Designing a minibinder against a rubrerythrin domain protein

The target is a bacterial rubrerythrin diiron-binding domain-containing protein, possibly one domain of it. Its modelled binding site is mostly helical and mixes aromatic, aliphatic, polar and charged side chains.

Target sequence: MQVFTANDIVEVAVRIEENGITFYNFAEKIAKTDDAKKLFVQLAEAEAAHKRIFEKLLSQIESYTPPESYAGEYTDYLRNYVDNNLIFTKEVMDKQLSKVTDTIGAFEFAMQRELDSVLYYHEIKNLVPAAQHETIEKIINEERKHYAMLVGMKKKYTC

Starting binder, 91 residues: GAEELRRLIRELERMIRELAEAAKGDPAEAYPLARRRYVQAFRKVYYLKRKYGKNPGYAGLFARLKAHLKQMFRMVKQAPKNLLDKEAAAQ

Computed backbone of the complex, before any changes:
């Protein structure tokens, strides 16, 4: 059985942030108003900062095999998130982006991205060394804030 | 064989009904239950996929299991989404 390490987990986080930067740059280009464009630029910059944090974590983590609560159960759950989550592949990203044609659609896709990130980072927090937990929790809280900002901006466009 | 797969399908259907009932209640309780059931279901399906997955005669049964796993994963995401929506509305 292939051992699922903290390095593998953090590499996925780097990829999630990379895909986020790509999405927010795309969303900025299709947005119709200056305030939506400014928000997407801000969010792209935030994703870039998170990517750098995860890249630093990756360079600092020696091979670490997280403890399992049940025999392989949690690892299988995360493997499903990584291996079968179509949001994280180029083909699925390109297909999903082709459906995002306006500012409202961009907000809705962004909100789903932020939710998926919050869920993934929450699931993996306890699978990395304890020294990294506060950093990951800070990122989770920032993603929750991003979700709220997107909800607020979308509401402005639907009123 | 086929009977093992059919038993697991029925078990996943029971889990889905359990999660649907839990979703009517407190999201803070519904999410941990949904997550736990999904992880259990995923592991059981994966085990049988290793055991029987190369037999094309079972493709239809695996398709049913996959559909149930997809439904369960959507249920896992619903409670956190409801909580984030409530947090956003309070801002």
């Amino acid at each position: 059985m292939q051992v699922f390490t903290a390095n593998d987990i953090v590499e996925v986080a780097v990829r999630i942030e990379e895909n986020g930067i790509t999405f927010y740059n795309f969303a900025e280009k299709i947005a119709k108003t200056d305030d939506a464009k400014k928000l997407f630029v801000q969010l792209a910059e935030a994703e870039a900062a998170h990517k750098r944090i995860f890249e630093k974590l990756l360079s600092q983590i020696e091979s670490y095999t997280p403890p399992e609560s049940y025999a392989g159960e949690y690892t299988d759950y995360l493997r499903n998130y990584v291996d079968n989550n179509l949001i994280f592949t180029k083909e699925v990203m390109d297909k999903q982006l082709s459906k995002v044609t306006d500012t409202i659609g961009a907000f809705e896709f962004a909100m789903q991205r932020e939710l998926d990130s919050v869920l993934y980072y929450h699931e993996i927090k306890n699978l990395v060394p304890a020294a990294q937990h506060e950093t990951i929790e800070k990122i989770i809280n920032e993603e929750r804030k991003h979700y709220a900002m997107l909800v607020g901006m979308k509401k402005k466009y639907t009123c | 064989g086929a009977e093992e797969l059919r038993r697991l399908i029925r078990e996943l259907e029971r889990m889905i009904r359990e999660l649907a009932e839990a979703a009517k209640g407190d999201p803070a309780e519904a999410y941990p239950l949904a997550r736990r059931r999904y992880v259990q279901a995923f592991r059981k399906v994966y085990y049988l996929k290793r055991k029987y997955g190369k037999n094309p005669g079972y493709a239809g049964l695996f398709a049913r299991l996959k559909a149930h796993l997809k439904q369960m994963f959507r249920m896992v995401k619903q409670a956190p989404k409801n909580l984030l929506d409530k947090e956003a509305a309070a801002q």

Every structure and outcome here is computed, and none was measured. Mutations are always in the binder, and each design is made from and compared with the reference, the best design so far.

Design 1. V39→I alters helix 2 of the starting binder, which has no reliable placement on the target. How does binding shift, if at all? Prediction: It shifts upward, and this becomes the reference. I39 rests against target E73 and Y77, which may help settle the pose, though that does not establish a need for bulk here.

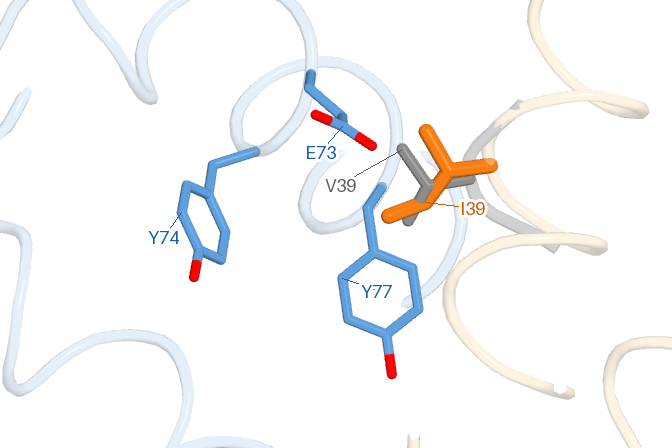
V39→I near target E73, Y74 and Y77, with the old side chain gray, the new one orange and target residues blue. In every panel, a dashed line is a polar contact in that particular model; some don't hold up in repeat predictions, and the text doesn't count them.

Design 2. Binder R35, in helix 2, hydrogen-bonds to target Y74 and forms a salt bridge with target E123. Should you expect R35→V to boost binding? Prediction: No, expect a steep decline. The binder loses its reliable placement, perhaps because short, uncharged valine can make neither interaction.

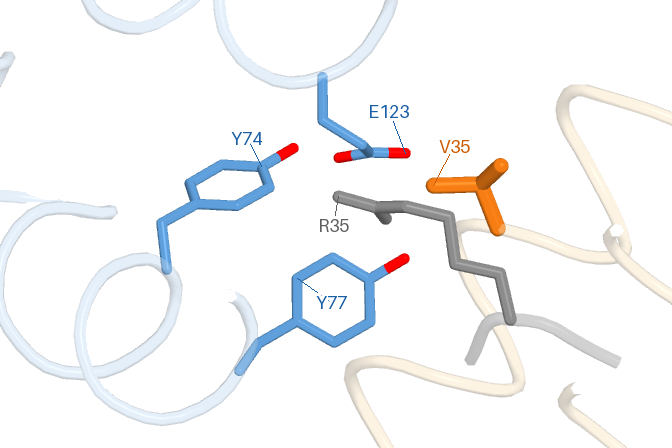
R35→V near target Y74, Y77 and E123.

Design 3. Binder P80, in helix 3, touches target L119. Is P80→L a stronger binder than the reference? Prediction: Yes, far stronger, and it is carried forward. The pose shifts, L80 meets target L115, V118 and L119, and binder Y31 and F73 gain contacts with target H122 and L119, respectively. Leucine probably suits both this hydrophobic patch and the helix better than proline.

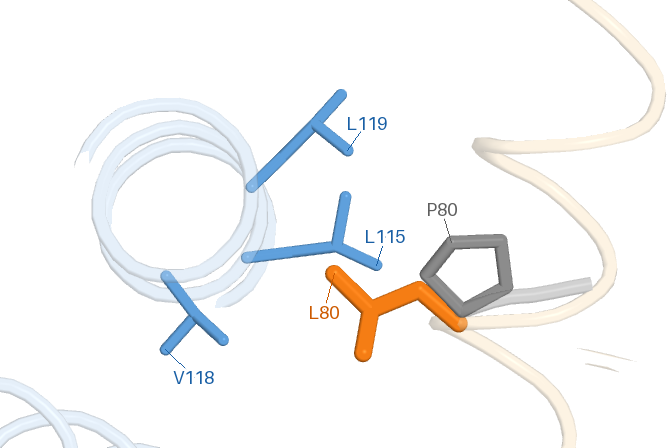
P80→L near target L115, V118 and L119.

Design 4. Binder A88, in helix 3, sits against target A148 and V151. Which way, if any, does A88→L move binding? Prediction: Downward. Those contacts persist and binder K77 gains a hydrogen bond to target Q112, but binder L84 loses target L115. The extra bulk may disturb neighboring packing.

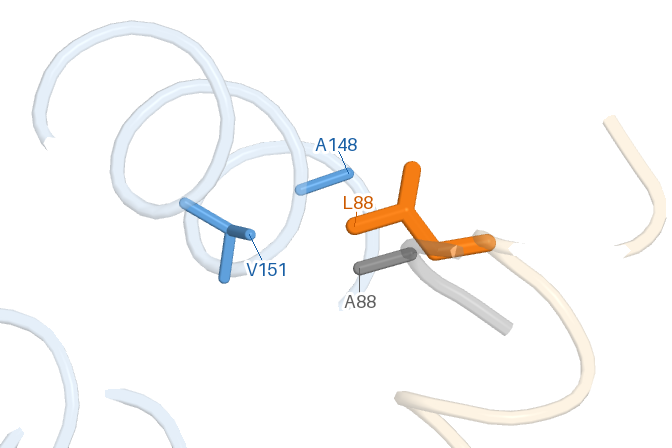
A88→L near target A148 and V151.

Design 5. Binder R35 now touches target H122 and pairs with target E123, while binder K81, in helix 3, touches target L115. Is a boost likely from R35→Y + K81→V? Prediction: No, expect a large decline. Y35 retains target H122 and hydrogen-bonds to target E123 and N126, and V81 retains its contact. The lost salt bridge may matter, but this design cannot separate the mutations.

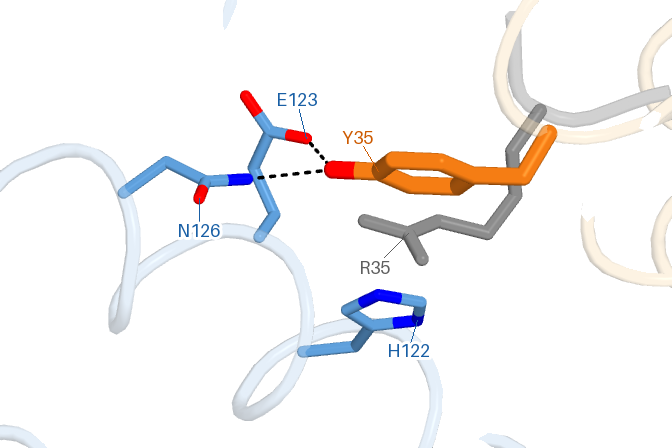
R35→Y near target H122, E123 and N126.

Design 6. A88→M replaces the alanine facing target A148 and V151. Does it bind more strongly than the reference? Prediction: No, more weakly. The contacts change as they did with leucine, suggesting that even a flexible side chain can be too large here.

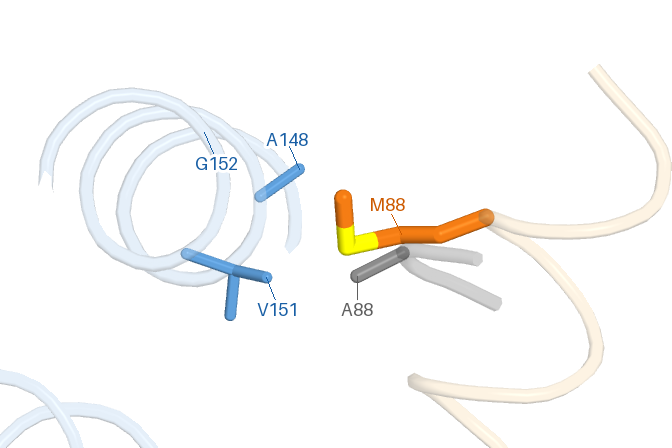
A88→M near target A148, V151 and G152.

Design 7. Binder R35 engages target H122 and E123, and binder R50, also in helix 2, touches target Y70 and hydrogen-bonds to the backbone of target A71. How does binding respond to R35→K + R50→F? Prediction: It shifts downward. K35 only grazes its partners, and F50 keeps the tyrosine contact without the hydrogen bond. Either loss could be responsible.

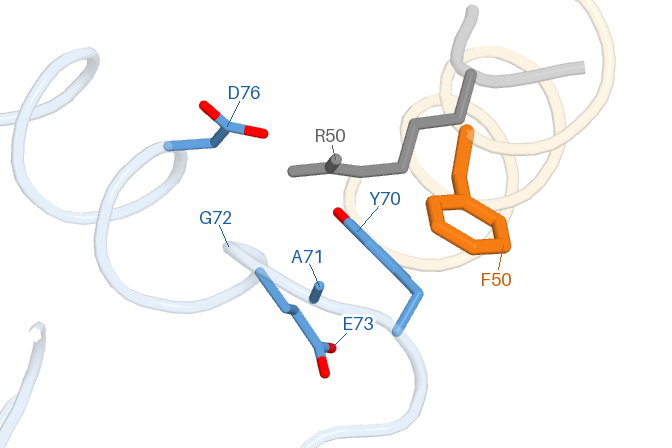
R50→F near target Y70, A71, E73 and D76.

Design 8. Binder K81 lies against target L115. Should K81→V alone boost binding? Prediction: No, expect a decline. V81 keeps that contact, but binder F73 loses target L119, possibly because valine is less suited to a helix. The steeper fall in design 5 suggests that R35→Y added its own cost.

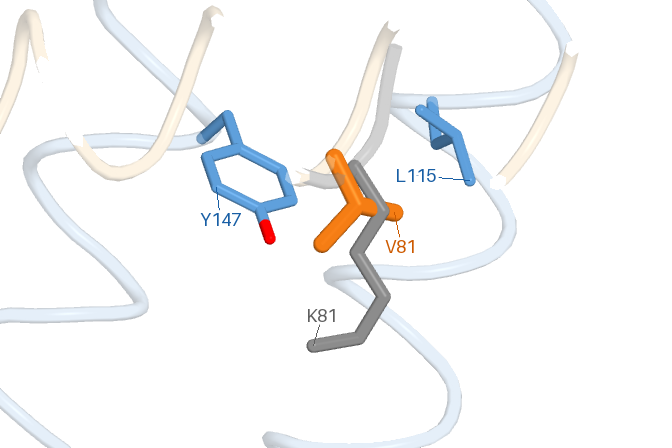
K81→V near target L115 and Y147.

Design 9. K81→Y replaces the same lysine beside target L115. Is this a stronger binder than the reference? Prediction: No, weaker. The new tyrosine touches both target L115 and Y147, so the contacts do not explain the decline.

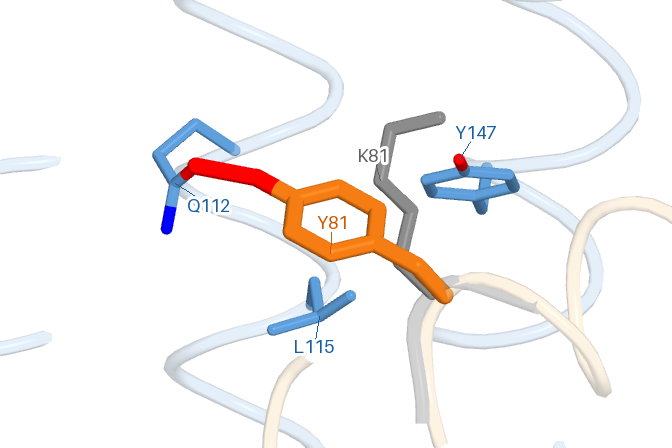
K81→Y near target Q112, L115 and Y147.

Design 10. In helix 3, binder V76 hardly reaches target L119, and binder A88 meets target A148 and V151. Does V76→L + A88→L shift binding? Prediction: It shifts downward. L76 settles against target L119 and L88 adds target Y147, but binder L84 again loses target L115. The added packing apparently fails to offset bulk at position 88.

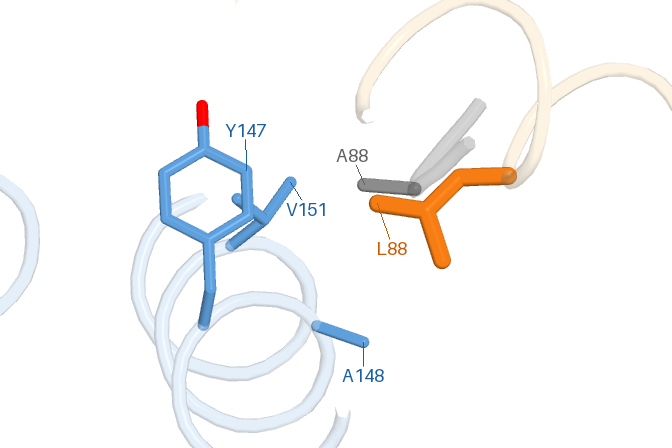
A88→L near target Y147, A148 and V151.

Design 11. In helix 3, binder K77 touches target L115 and forms a salt bridge with target D116, while binder E87 pairs with target R144. Would you expect a boost from K77→N + E87→D? Prediction: No, expect a decline. D87 keeps its salt bridge, whereas N77 only skims the surface. The lost charge pair is a plausible cause, though neither mutation is isolated.

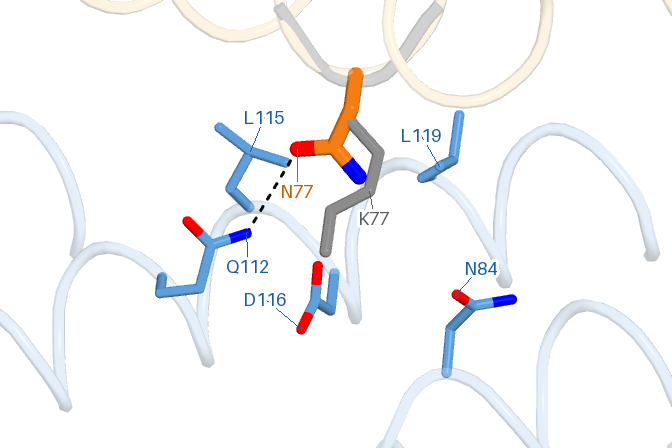
K77→N near target Q112, L115, D116 and L119.

Design 12. Binder Q91, in the terminal loop, brushes target A148. Is Q91→Y stronger than the reference? Prediction: No, about equivalent, so the reference stays. Y91 makes fuller contact with that alanine, but packing at a chain end may be worth little.

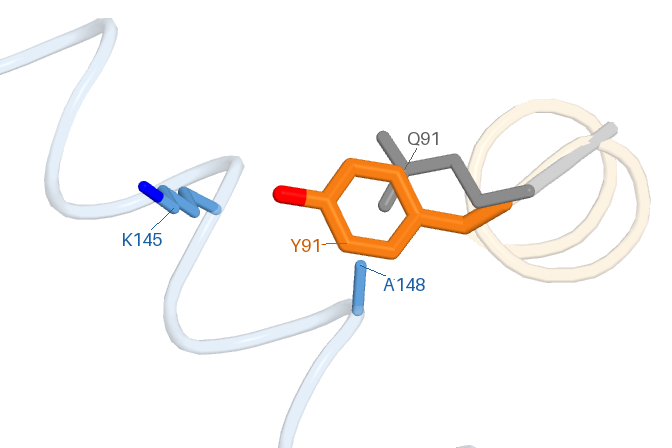
Q91→Y near target K145 and A148.

Design 13. Binder I39 rests on target Y77, and binder Q91 grazes target A148. What happens to binding with I39→A + Q91→F? Prediction: It shifts upward, and both mutations enter the reference. A39 scarcely reaches target Y77, and F91 has no lasting contact. Binder Y38 gains target Y81, while binder F73 loses target N84. Alanine may let helix 2 settle differently, but neither mutation can be credited alone.

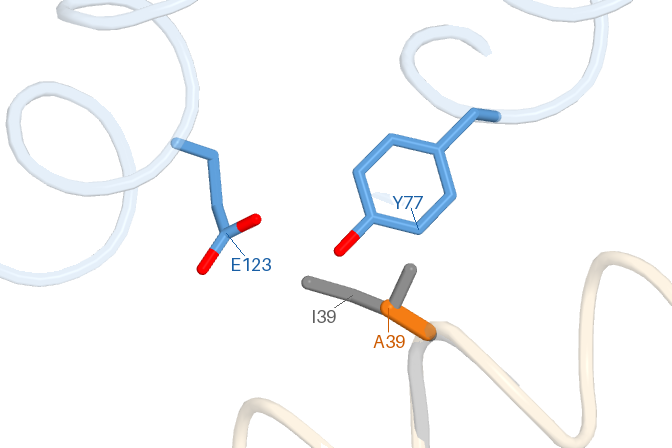
I39→A near target Y77 and E123.

Design 14. Binder K77 pairs with target D116 and now touches target L119, while binder D85, in helix 3, hydrogen-bonds to target Y147. Should K77→N + D85→Y boost binding? Prediction: No, expect a sharp decline. N77 makes only glancing contacts, and Y85 lies against target V151. Losing two polar interactions probably outweighs the new packing.

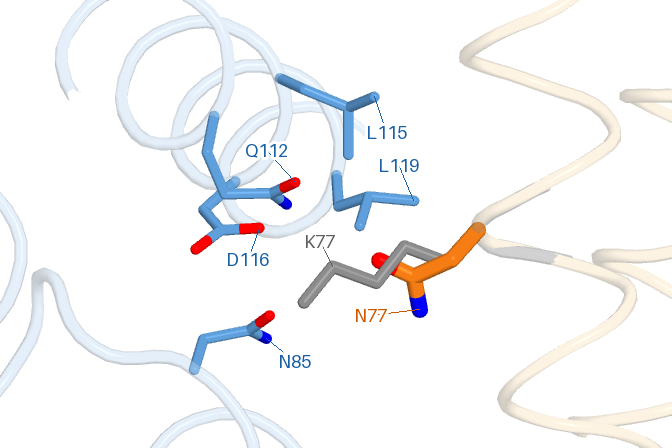
K77→N near target Q112, L115, D116 and L119.

Design 15. In helix 2, binder A39 grazes target Y77 and binder Y46 touches target D76. Does A39→S + Y46→F bind more strongly than the reference? Prediction: No, about equally, and neither mutation is kept. S39 meets target Y77, and F46 adds target Y70, G72 and E73. These contacts may contribute little, or the two effects may cancel.

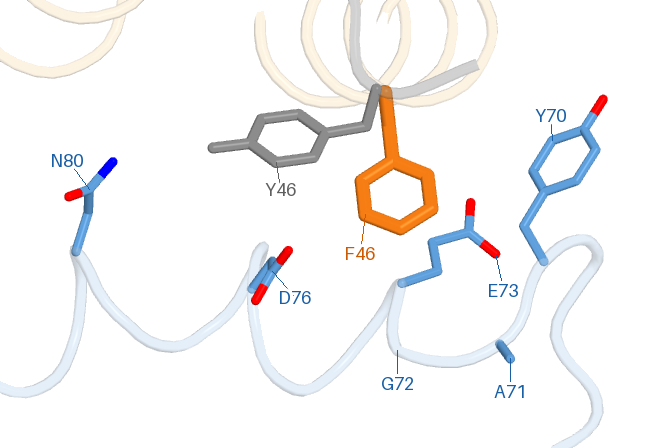
Y46→F near target Y70, G72, E73 and D76.

Design 16. Binder L80 covers target L115, V118 and L119. How does binding shift, if at all, with L80→K? Prediction: It shifts far downward. K80 touches the same residues, while binder R35 loses a hydrogen bond to the backbone of target H122. Burying a charge against hydrophobic side chains is the likely cost.

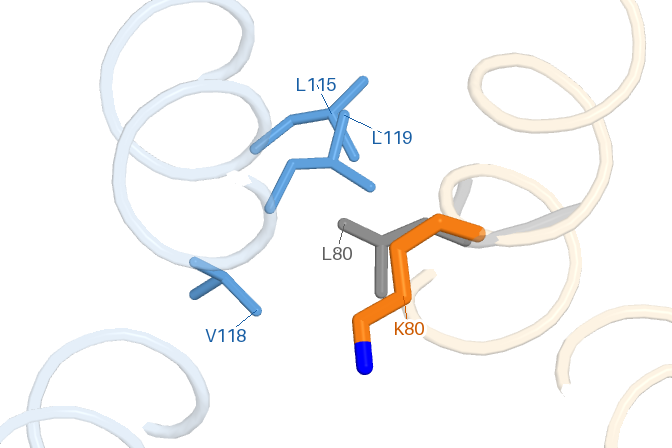
L80→K near target L115, V118 and L119.

Design 17. Binder D85 hydrogen-bonds to target Y147. Is D85→V likely to boost binding? Prediction: No, expect a decline. V85 hardly reaches the tyrosine and cannot bond to its hydroxyl, which suggests that the hydrogen bond is useful.

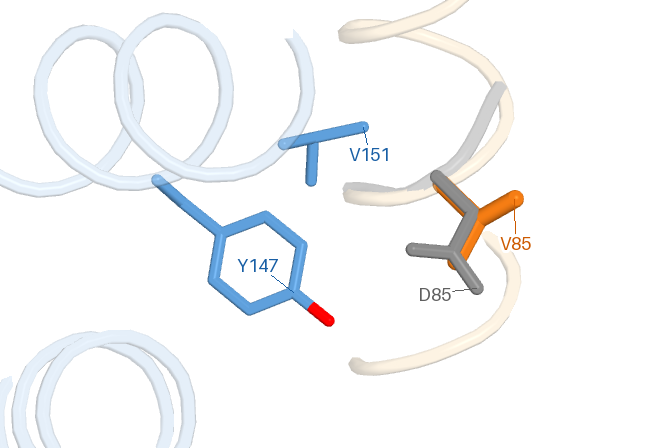
D85→V near target Y147 and V151.

Design 18. Binder Y38, in helix 2, lies against target Y77 and Y81. Is Y38→R a stronger binder than the reference? Prediction: No, weaker. R38 keeps target Y81 and hydrogen-bonds to target N80, but loses target Y77. An aromatic ring probably fits the two tyrosines better.

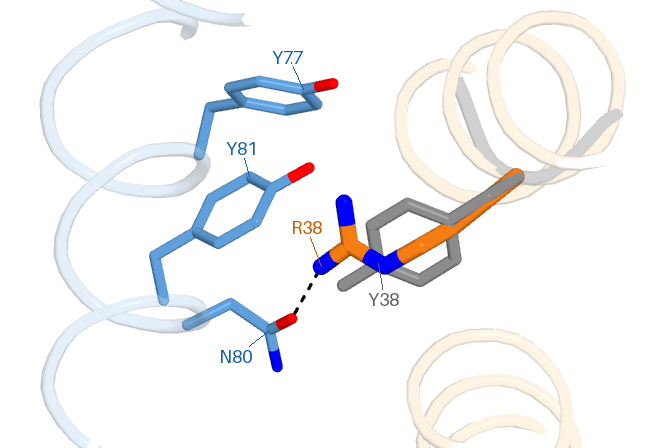
Y38→R near target Y77, N80 and Y81.

The best overall is design 13, which differs from the start by V39→A + P80→L + Q91→F. It is predicted to bind far better than the start, with a confidently modelled interface.

Final sequence: GAEELRRLIRELERMIRELAEAAKGDPAEAYPLARRRYAQAFRKVYYLKRKYGKNPGYAGLFARLKAHLKQMFRMVKQALKNLLDKEAAAF

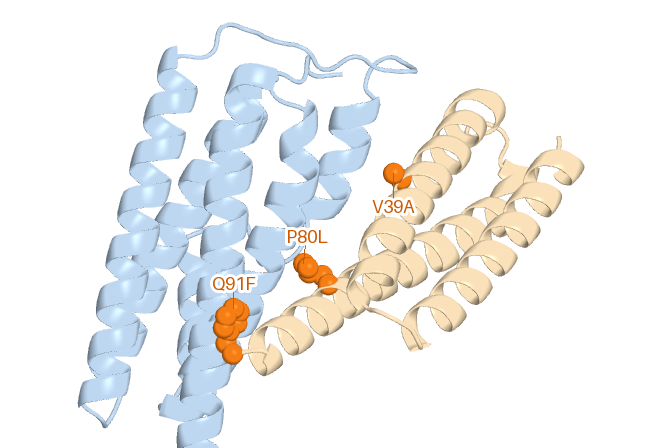
The final complex, with the target pale blue, the binder pale orange and side chains that differ from the start as orange spheres.

The predictions favor an interface carried by binder helices 2 and 3. Helix 3 does best with leucine at 80 against target L115, V118 and L119, lysine at 81, and a small alanine at 88 facing target A148 and V151. On helix 2, they favor an aromatic residue at 38 beside target Y77 and Y81, while position 39 can be small.

Around this core, the favored design keeps a hydrogen bond from D85 to target Y147, and salt bridges from binder R35, K77 and E87 to target E123, D116 and R144, respectively, although positions 77 and 87 were never changed alone. The predictions argue against proline or lysine at 80, bulk at 88, valine or tyrosine at 81, and giving up polar partners merely to gain packing.